Engineer: This site on DpdK, a phospholipase D-like domain-containing protein from Paenibacillus, mixes exposed nonpolar side chains with charged and polar ones. How does a 76-residue minibinder cover the first kind while satisfying the second?

The target sequence is: MSTRYIHSSKSSWEIADLLQSIFLMELLYPSKSIWISSPWISDISVIDNRSNQFVSIEPSWANRQVTLTEVVAKLVEMDTRIIIGLNDTEHNKSFINTLNSRVGESSNLRIIRRALLHAKGLIGDHYYLGGSMNFTFNGISLNEETVFFVEDPAEVAHNRISFINKWGQIE

The starting binder is: MNKAFELMDELRKKFGDNELFQIQEPLFLRKLRAILDESDDDDDDFDDFDDEKNKKKFDILESLLKQFRRKLEENQ

Backbone model:
Amino acid sequence: MSTRYIHSSKSSWEIADLLQSIFLMELLYPSKSIWISSPWISDISVIDNRSNQFVSIEPSWANRQVTLTEVVAKLVEMDTRIIIGLNDTEHNKSFINTLNSRVGESSNLRIIRRALLHAKGLIGDHYYLGGSMNFTFNGISLNEETVFFVEDPAEVAHNRISFINKWGQIE
Amino acid sequence: MNKAFELMDELRKKFGDNELFQIQEPLFLRKLRAILDESDDDDDDFDDFDDEKNKKKFDILESLLKQFRRKLEENQ
């Protein structure tokens, strides 16, 4: 079993850095599909490119932080299938509108809205990041959160199937 | 002569017991190995025309590792 835990502290840089690493690794070699489950979601900054160390990924990212909708849109453009599950709330409408504006029409992006979503996580082909964190500024930076990271292939596949059963049956 | 592997070894020596490093090391190694495997059947043909594509990926990974090292050092 290769589950590892991060407990955020007063300085929540570790969770933010892990998210940056995950998204940068996806941009280098994308998963076939990525599942994001977050009851509350905001267009948070996820990649710090203020020093241009990652500008070779996308020239329009020069000299600034890069947001979640920008990364998702880039991955969709790169043919990654992305499924996002979130609660159907007014808060989340801003994220949805921004993401749809960036992506436009694409069969590679699906946004699933529910009244009472409780599950939180990020699943790629070879990992599952779970725990208490919403993808919001508070969830990344201010709240005391615990996240766990799973790489065991059987556990990743099991959790992906669980997400597919929860979300794939909405259609 | 792979700078990313040198950085990984340095990080492991200094921060091997750090839980964030323990999580991120396999992520970095998986991608590093994927980049090498994609371009690395050069036992027979040592050749540098694909160096541009792989250089971008290695540069990104090196930049990430240098930023990660700085953050670990600053937060000890």
């Amino acid at each position: 079993m290769s589950t590892r835990y991060i407990h955020s502290s007063k300085s929540s840089w570790e969770i933010a850095d892990l998210l940056q690493s995950i998204f940068l690794m996806e941009l280098l070699y994308p998963s076939k599909s990525i599942w994001i489950s977050s009851p509350w979601i905001s267009d948070i900054s996820v990649i710090d490119n203020r020093s241009n160390q990652f500008v070779s990924i996308e020239p329009s990212w020069a000299n600034r932080q890069v947001t979640l909708t920008e990364v998702v849109a880039k991955l969709v453009e790169m043919d990654t299938r992305i499924i996002i599950g979130l609660n159907d709330t007014e808060h989340n409408k801003s994220f949805i509108n921004t993401l749809n504006s960036r992506v436009g029409e694409s069969s590679n992006l699906r946004i699933i809205r529910r009244a009472l979503l409780h599950a939180k996580g990020l699943i790629g082909d070879h990992y599952y990041l779970g725990g208490s964190m919403n993808f919001t500024f508070n969830g990344i930076s201010l709240n005391e959160e615990t996240v766990f990271f799973v790489e065991d292939p059987a556990e990743v596949a099991h959790n992906r199937i669980s997400f597919i059963n929860k979300w794939g049956q909405i259609e | 002569m792979n700078k990313a592997f040198e950085l990984m070894d340095e990080l492991r020596k200094k921060f091997g017991d750090n839980e964030l490093f323990q999580i991120q090391e396999p992520l970095f190694l998986r991608k590093l190995r994927a980049i090498l495997d994609e371009s690395d059947d050069d036992d027979d043909d040592f050749d540098d025309f694909d160096d541009e594509k792989n250089k971008k990926k290695f540069d990104i990974l090196e930049s990430l590792l240098k930023q990660f090292r700085r953050k670990l050092e600053e937060n000890q």

Analyst: Binder helices 2 and 3 lie across a mostly helical surface running from target W13 to Y29, with helix 2 also reaching neighbouring strands. All structures and binding outcomes here are computed, not measured. Each candidate is compared with the parent, the best design so far.

Engineer: In helix 2, A34 rests on target Y29 and E38 grazes it. Do A34S and E38L weaken the interaction?

Analyst: Yes, they are predicted to weaken it, so the parent stays. Both new residues touch target Y29, but binder K31 slips off that ring. Losing the carboxylate at 38 may matter, though neither mutation is isolated.

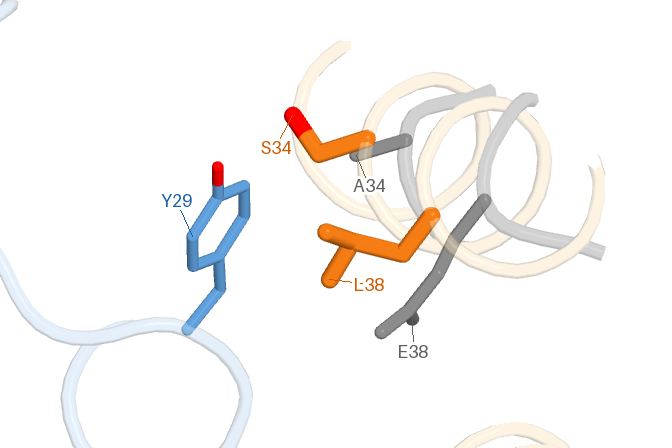
A34S and E38L beside target Y29, with old side chains gray, new ones orange and target residues blue. Dashes in these pictures mark polar contacts in a single prediction; the discussion ignores those that don't recur across predictions.

Engineer: In helix 3, L61 touches target M25, while L72 and N75 touch target W13, N75 with a hydrogen bond. Are L61N, L72E and N75Q beneficial, detrimental or neutral?

Analyst: Strongly detrimental in the prediction, and dropped. No reliable binding arrangement emerges. Turning two leucines polar plausibly strips nonpolar cover from target M25 and W13.

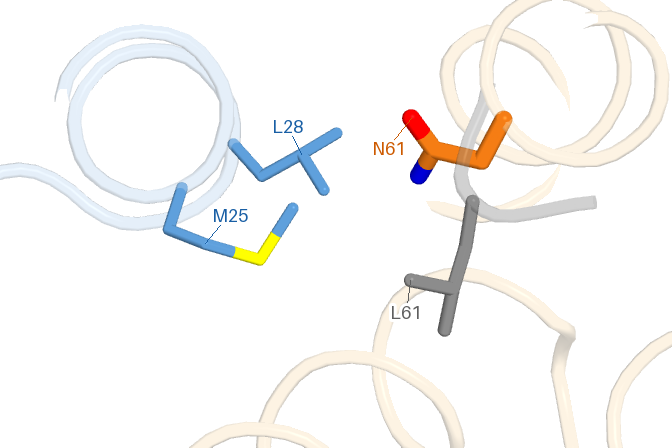
L61N laid onto the parent's pose, near target M25 and L28.

Engineer: E38 grazes target Y29. S63, in helix 3, touches target Q53 and F54 and hydrogen-bonds to the Q53 backbone. Are E38D and S63N neutral for binding?

Analyst: No, they are predicted to be beneficial, and this candidate becomes the parent. D38 hydrogen-bonds to target Y29, while N63 keeps the backbone bond but leaves target F54. The shorter acid may position its carboxylate better, although either mutation could contribute.

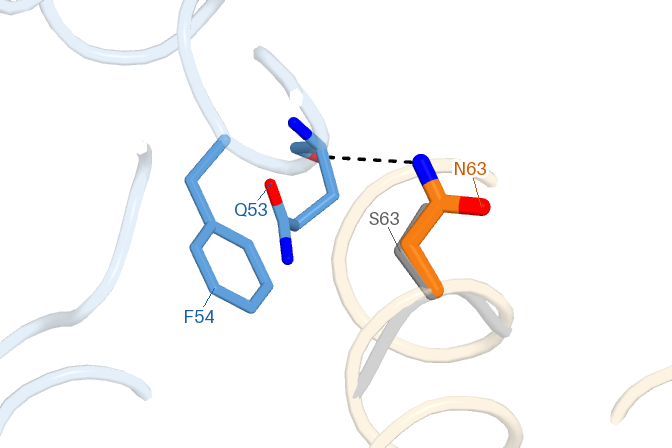
S63N beside target Q53 and F54.

Engineer: A34 meets target Y29 through packing and a backbone hydrogen bond, and N75 lies against target W13. Imagine the parent with only A34L and N75H. How would affinity compare?

Analyst: Predicted affinity is higher, so both carry forward. Their partners are unchanged, but leucine and the histidine ring may cover those two aromatic side chains more fully.

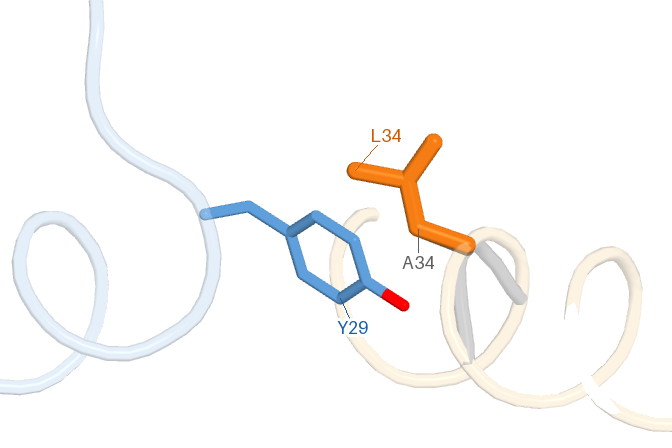
A34L beside target Y29.

Engineer: E19 in helix 2 brushes target Y5. In helix 3, K56 has no lasting partner and I60 sits among target L28, F54 and I57. Do E19P, K56E and I60V reduce affinity?

Analyst: No, modelled affinity seems steady, and the parent stays. V60 keeps all three partners, so a smaller branched side chain apparently suffices. P19 and E56 only skim target Y5 and S56, respectively.

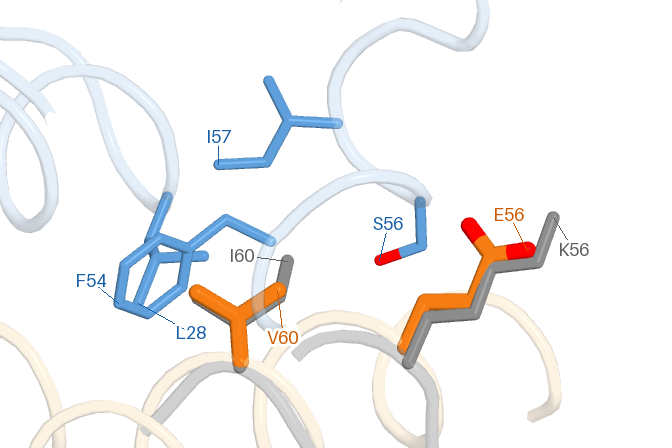
I60V and K56E with target L28, F54, S56 and I57.

Engineer: F28 in helix 2 touches target S21 and M25, I60 sits in that nonpolar cluster, and L61 touches target M25. Are F28M, I60Y and L61Q worth it?

Analyst: Probably not; binding is predicted to fall sharply, so the parent stays. The candidate cannot be placed reliably on the target. Tyrosine may crowd the cluster, and a polar residue at 61 again accompanies a lost pose.

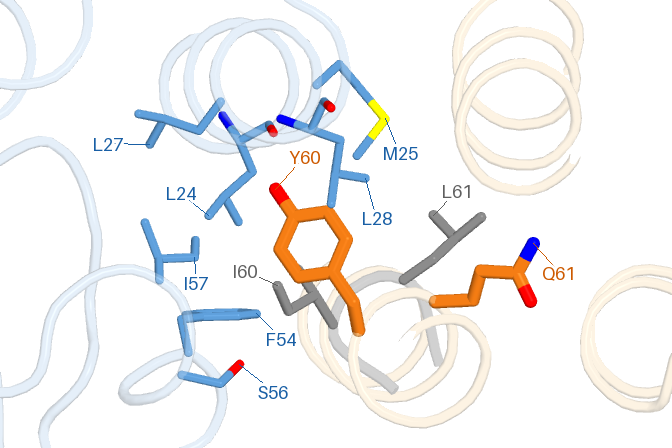
I60Y and L61Q laid onto the parent's pose, near target M25, L28, F54 and I57.

Engineer: L34 has packing and a backbone bond with target Y29, and L64 in helix 3 touches target L24 and F54. Do L34F and L64V weaken the interaction?

Analyst: No, the modelled interaction is essentially unaffected, and neither is kept. F34 adds target H126 but loses the backbone bond, while V64 adds target M25. Both positions seem to tolerate other nonpolar shapes.

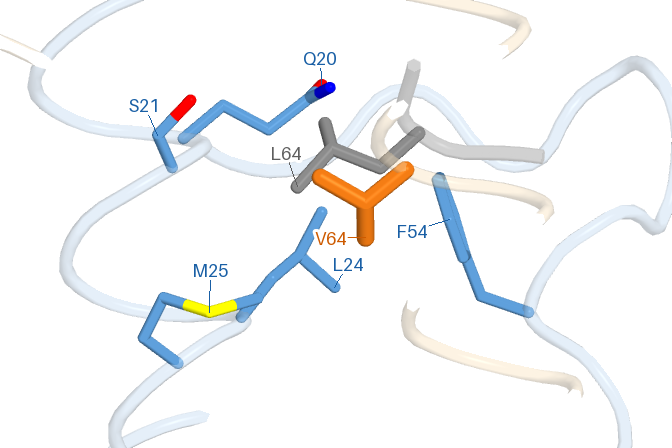
L64V among target Q20, S21, L24, M25 and F54.

Engineer: P26 in helix 2 grazes target E151, K57 in helix 3 lies on target L28 and Y29, and N63 bonds to target Q53's backbone. Which label fits P26H, K57L and N63M: beneficial, detrimental or neutral?

Analyst: Detrimental, by a large predicted margin, so they are dropped. H26 hydrogen-bonds to target E151, but L57 hardly reaches target L28, and M63 touches target Q53 and F54 without the bond. Methionine's side chain cannot donate one, which may explain part of the loss.

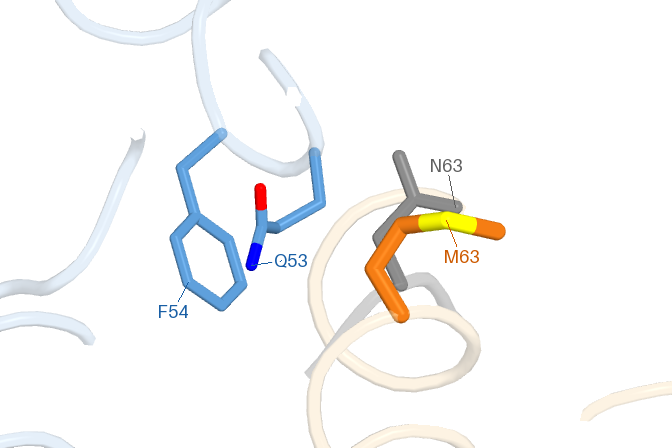
N63M beside target Q53 and F54.

Engineer: K71 in helix 3 rests on target W13 and forms a salt bridge with target D17. The terminal Q76 has no regular partner. Are K71R and Q76A neutral?

Analyst: No, they are computed to be detrimental, and the parent stays. R71 keeps both partners and adds a bridge to target D48, while A76 remains free. These contacts don't explain the decline, though elsewhere binder K31 loses a bond to target Y29's backbone.

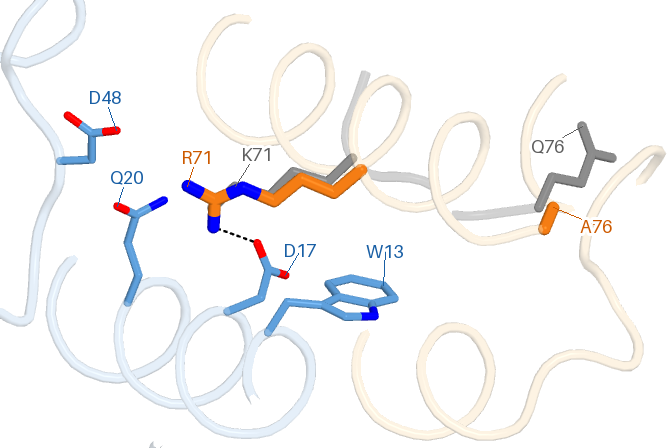
K71R and Q76A with target W13, D17, Q20 and D48.

Engineer: F28 touches target S21 and M25, and F68 in helix 3 touches target D17. With only F28Y and F68L changed, how would affinity compare?

Analyst: Expected affinity is comparable, so the parent remains. Y28 retains only target M25, and L68 just brushes target D17. New contacts from binder L61 and L64 may compensate.

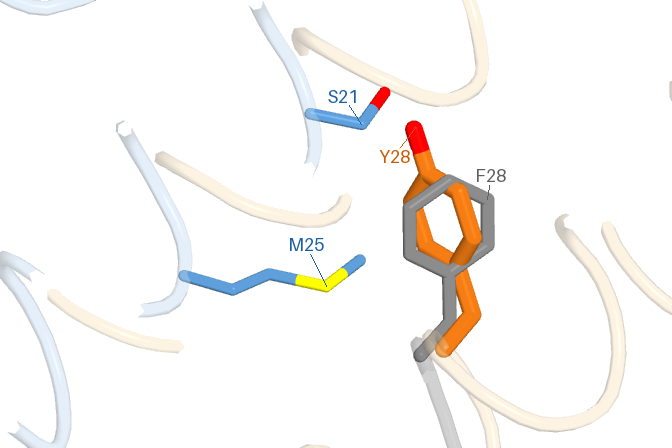
F28Y beside target S21 and M25.

Engineer: In helix 2, Q22 hydrogen-bonds to target R4 and R30 leans on target H126. Do Q22W and R30T reduce affinity?

Analyst: Yes, predicted affinity drops steeply, and both are discarded. W22 still touches target R4, now with a backbone bond, and T30 keeps target H126 while bonding to target E151. However, binder K31, L34 and K57 each lose an interaction with target Y29, suggesting that the mutations disturb the fit farther along.

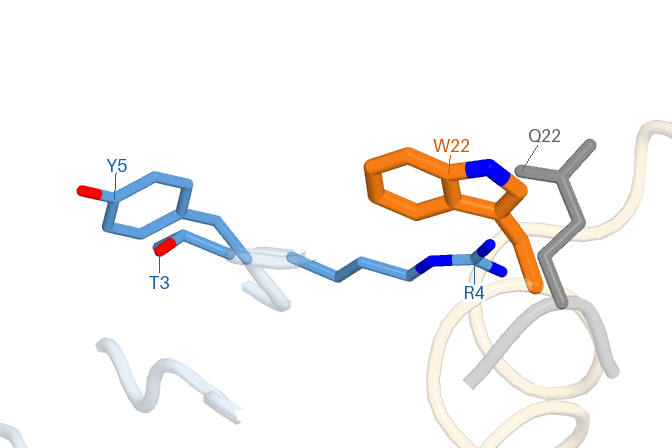
Q22W beside target T3, R4 and Y5.

Engineer: F28 touches target S21 and M25. K31 in helix 2 lies against target M25 and Y29, bonding to their backbones, and K56 is unengaged. Are F28I, K31V and K56H worth it?

Analyst: Probably, yes. A gain in binding is predicted, making this the parent. V31 nestles among target M25, L28 and Y29, while I28 only skims target M25 and H56 target S56. Binder F68 moves from target D17 to W13. A compact nonpolar residue at 31 plausibly suits its greasy patch better than lysine, but the gain belongs to the trio.

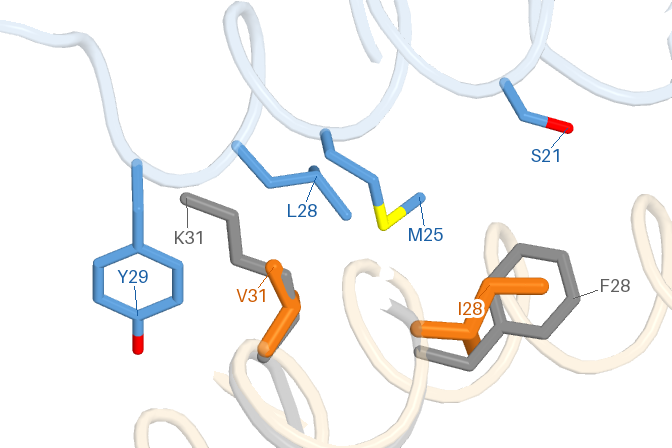
K31V and F28I with target S21, M25, L28 and Y29.

Engineer: Q24 in helix 2 hydrogen-bonds to target D17 and S21, and I28 skims target M25. Do Q24L and I28F weaken the interaction?

Analyst: Yes, the predicted interaction weakens, so the parent stays. L24 touches target L18 and S21, and F28 settles against target M25. Leucine cannot replace glutamine's hydrogen bonds, a likely cost, though restoring phenylalanine may also contribute.

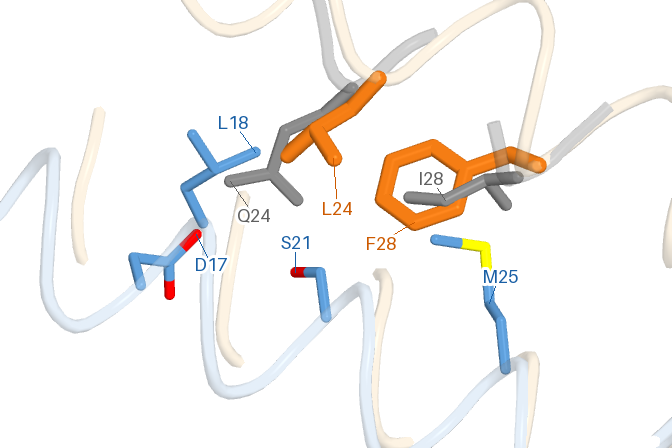
Q24L and I28F with target D17, L18, S21 and M25.

Engineer: R30 now hydrogen-bonds to target H126, and L64 touches target S21, L24 and F54. Choose a label for R30S with L64I: beneficial, detrimental or neutral.

Analyst: Detrimental in the prediction, and not kept. S30 has no stable contact, and I64 loses target S21. Since valine at 64 appears tolerated, serine's short reach is the likelier cause.

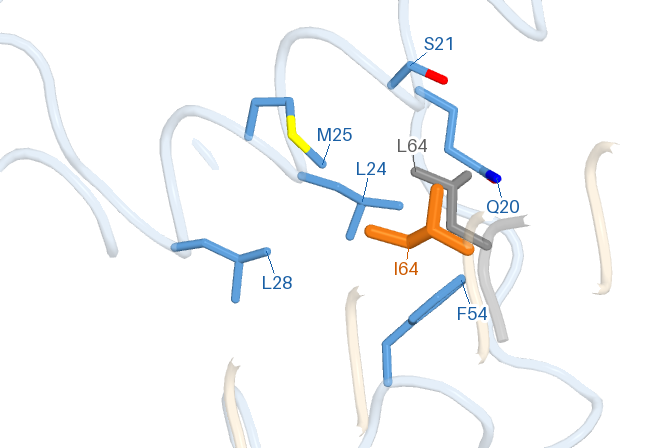
L64I among target S21, L24, M25 and F54.

Engineer: Neither S39 in helix 2 nor F46 in the following loop consistently touches the target. Are S39A and F46G neutral?

Analyst: Yes, they are predicted to be neutral, and the parent stays. The new residues also remain off the interface, which probably explains it.

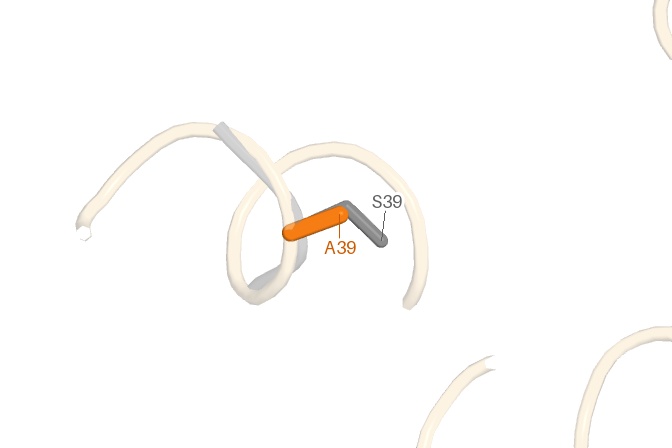
S39A, with no target residue close enough to draw.

Engineer: In helix 2, L27 touches target S21, I22 and M25, and I35 touches target Y29. Q67 in helix 3 hydrogen-bonds to target Q20. Imagine L27E, I35L and Q67T together. How would affinity compare?

Analyst: Predicted affinity is lower than the parent's, so none is kept. E27 retains only target M25 and sits near target E151, where like charges probably repel. L35 and T67 make only glancing contacts, and the bond to target Q20 disappears, so each mutation could cost something.

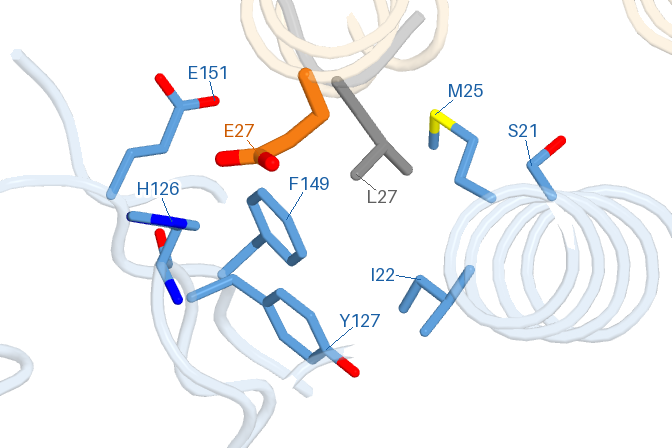
L27E with target S21, I22, M25, F149 and E151.

Engineer: I28 skims target M25, while D38 touches and hydrogen-bonds to target Y29. Do I28M and D38L reduce affinity?

Analyst: Yes, modelled affinity seems to decrease, and the parent stays. M28 rests on target M25, but L38 finds no lasting partner. Both candidates with leucine at 38 fare worse, suggesting that this position prefers a hydrogen-bond acceptor.

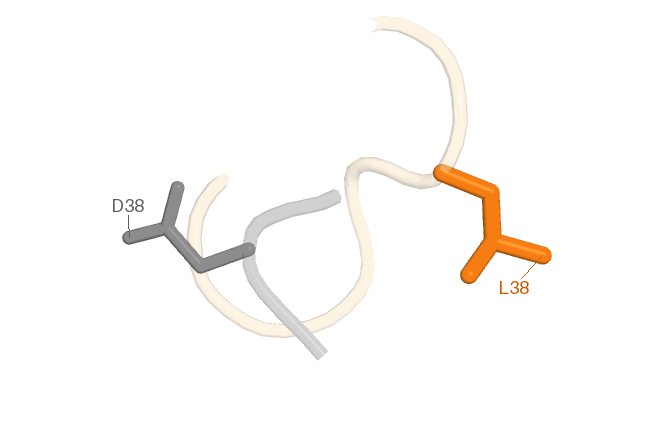
D38L, with the parent laid onto the candidate's pose and no target residue close enough to draw.

Engineer: Which design is best overall?

Analyst: The one carrying F28I, K31V, A34L, E38D, K56H, S63N and N75H. It is predicted to bind far better than the start, with a confidently modelled interface.

Its sequence is: MNKAFELMDELRKKFGDNELFQIQEPLILRVLRLILDDSDDDDDDFDDFDDEKNKHKFDILENLLKQFRRKLEEHQ

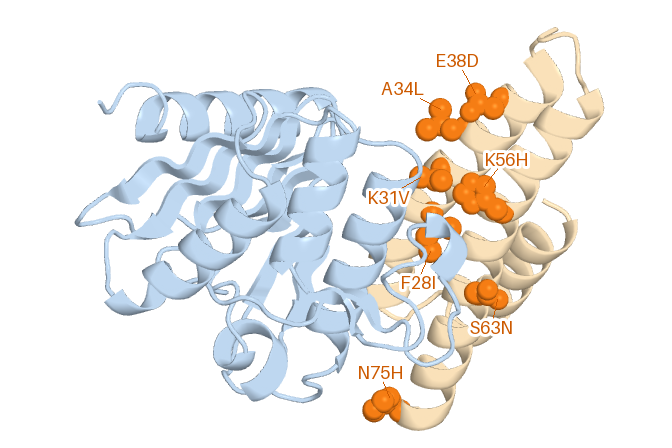
The final complex, with the target pale blue, the binder pale orange and side chains that differ from the start as orange spheres.

Engineer: What does this target want from a binder?

Analyst: The mutations come in groups, so single-position preferences are inferences. The predictions favor nonpolar side chains at binder positions 27, 31, 34, 35, 60, 61 and 64, covering the patch around target M25, L28, Y29 and F54. Binder L20, F68, L72 and H75 cover target W13, and binder I23 reaches target I6 and F149.

Around that core, they favor polar groups with suitable reach: binder Q22 for target R4, Q24 for target D17 and S21, R30 for target H126, D38 for target Y29, N63 for target Q53's backbone, Q67 for target Q20, and K71 for target D17.

They disfavor polar residues at binder position 61, an acid at 27, short side chains at 30, and nonpolar replacements for the hydrogen-bonding residues at 24, 38 and 63.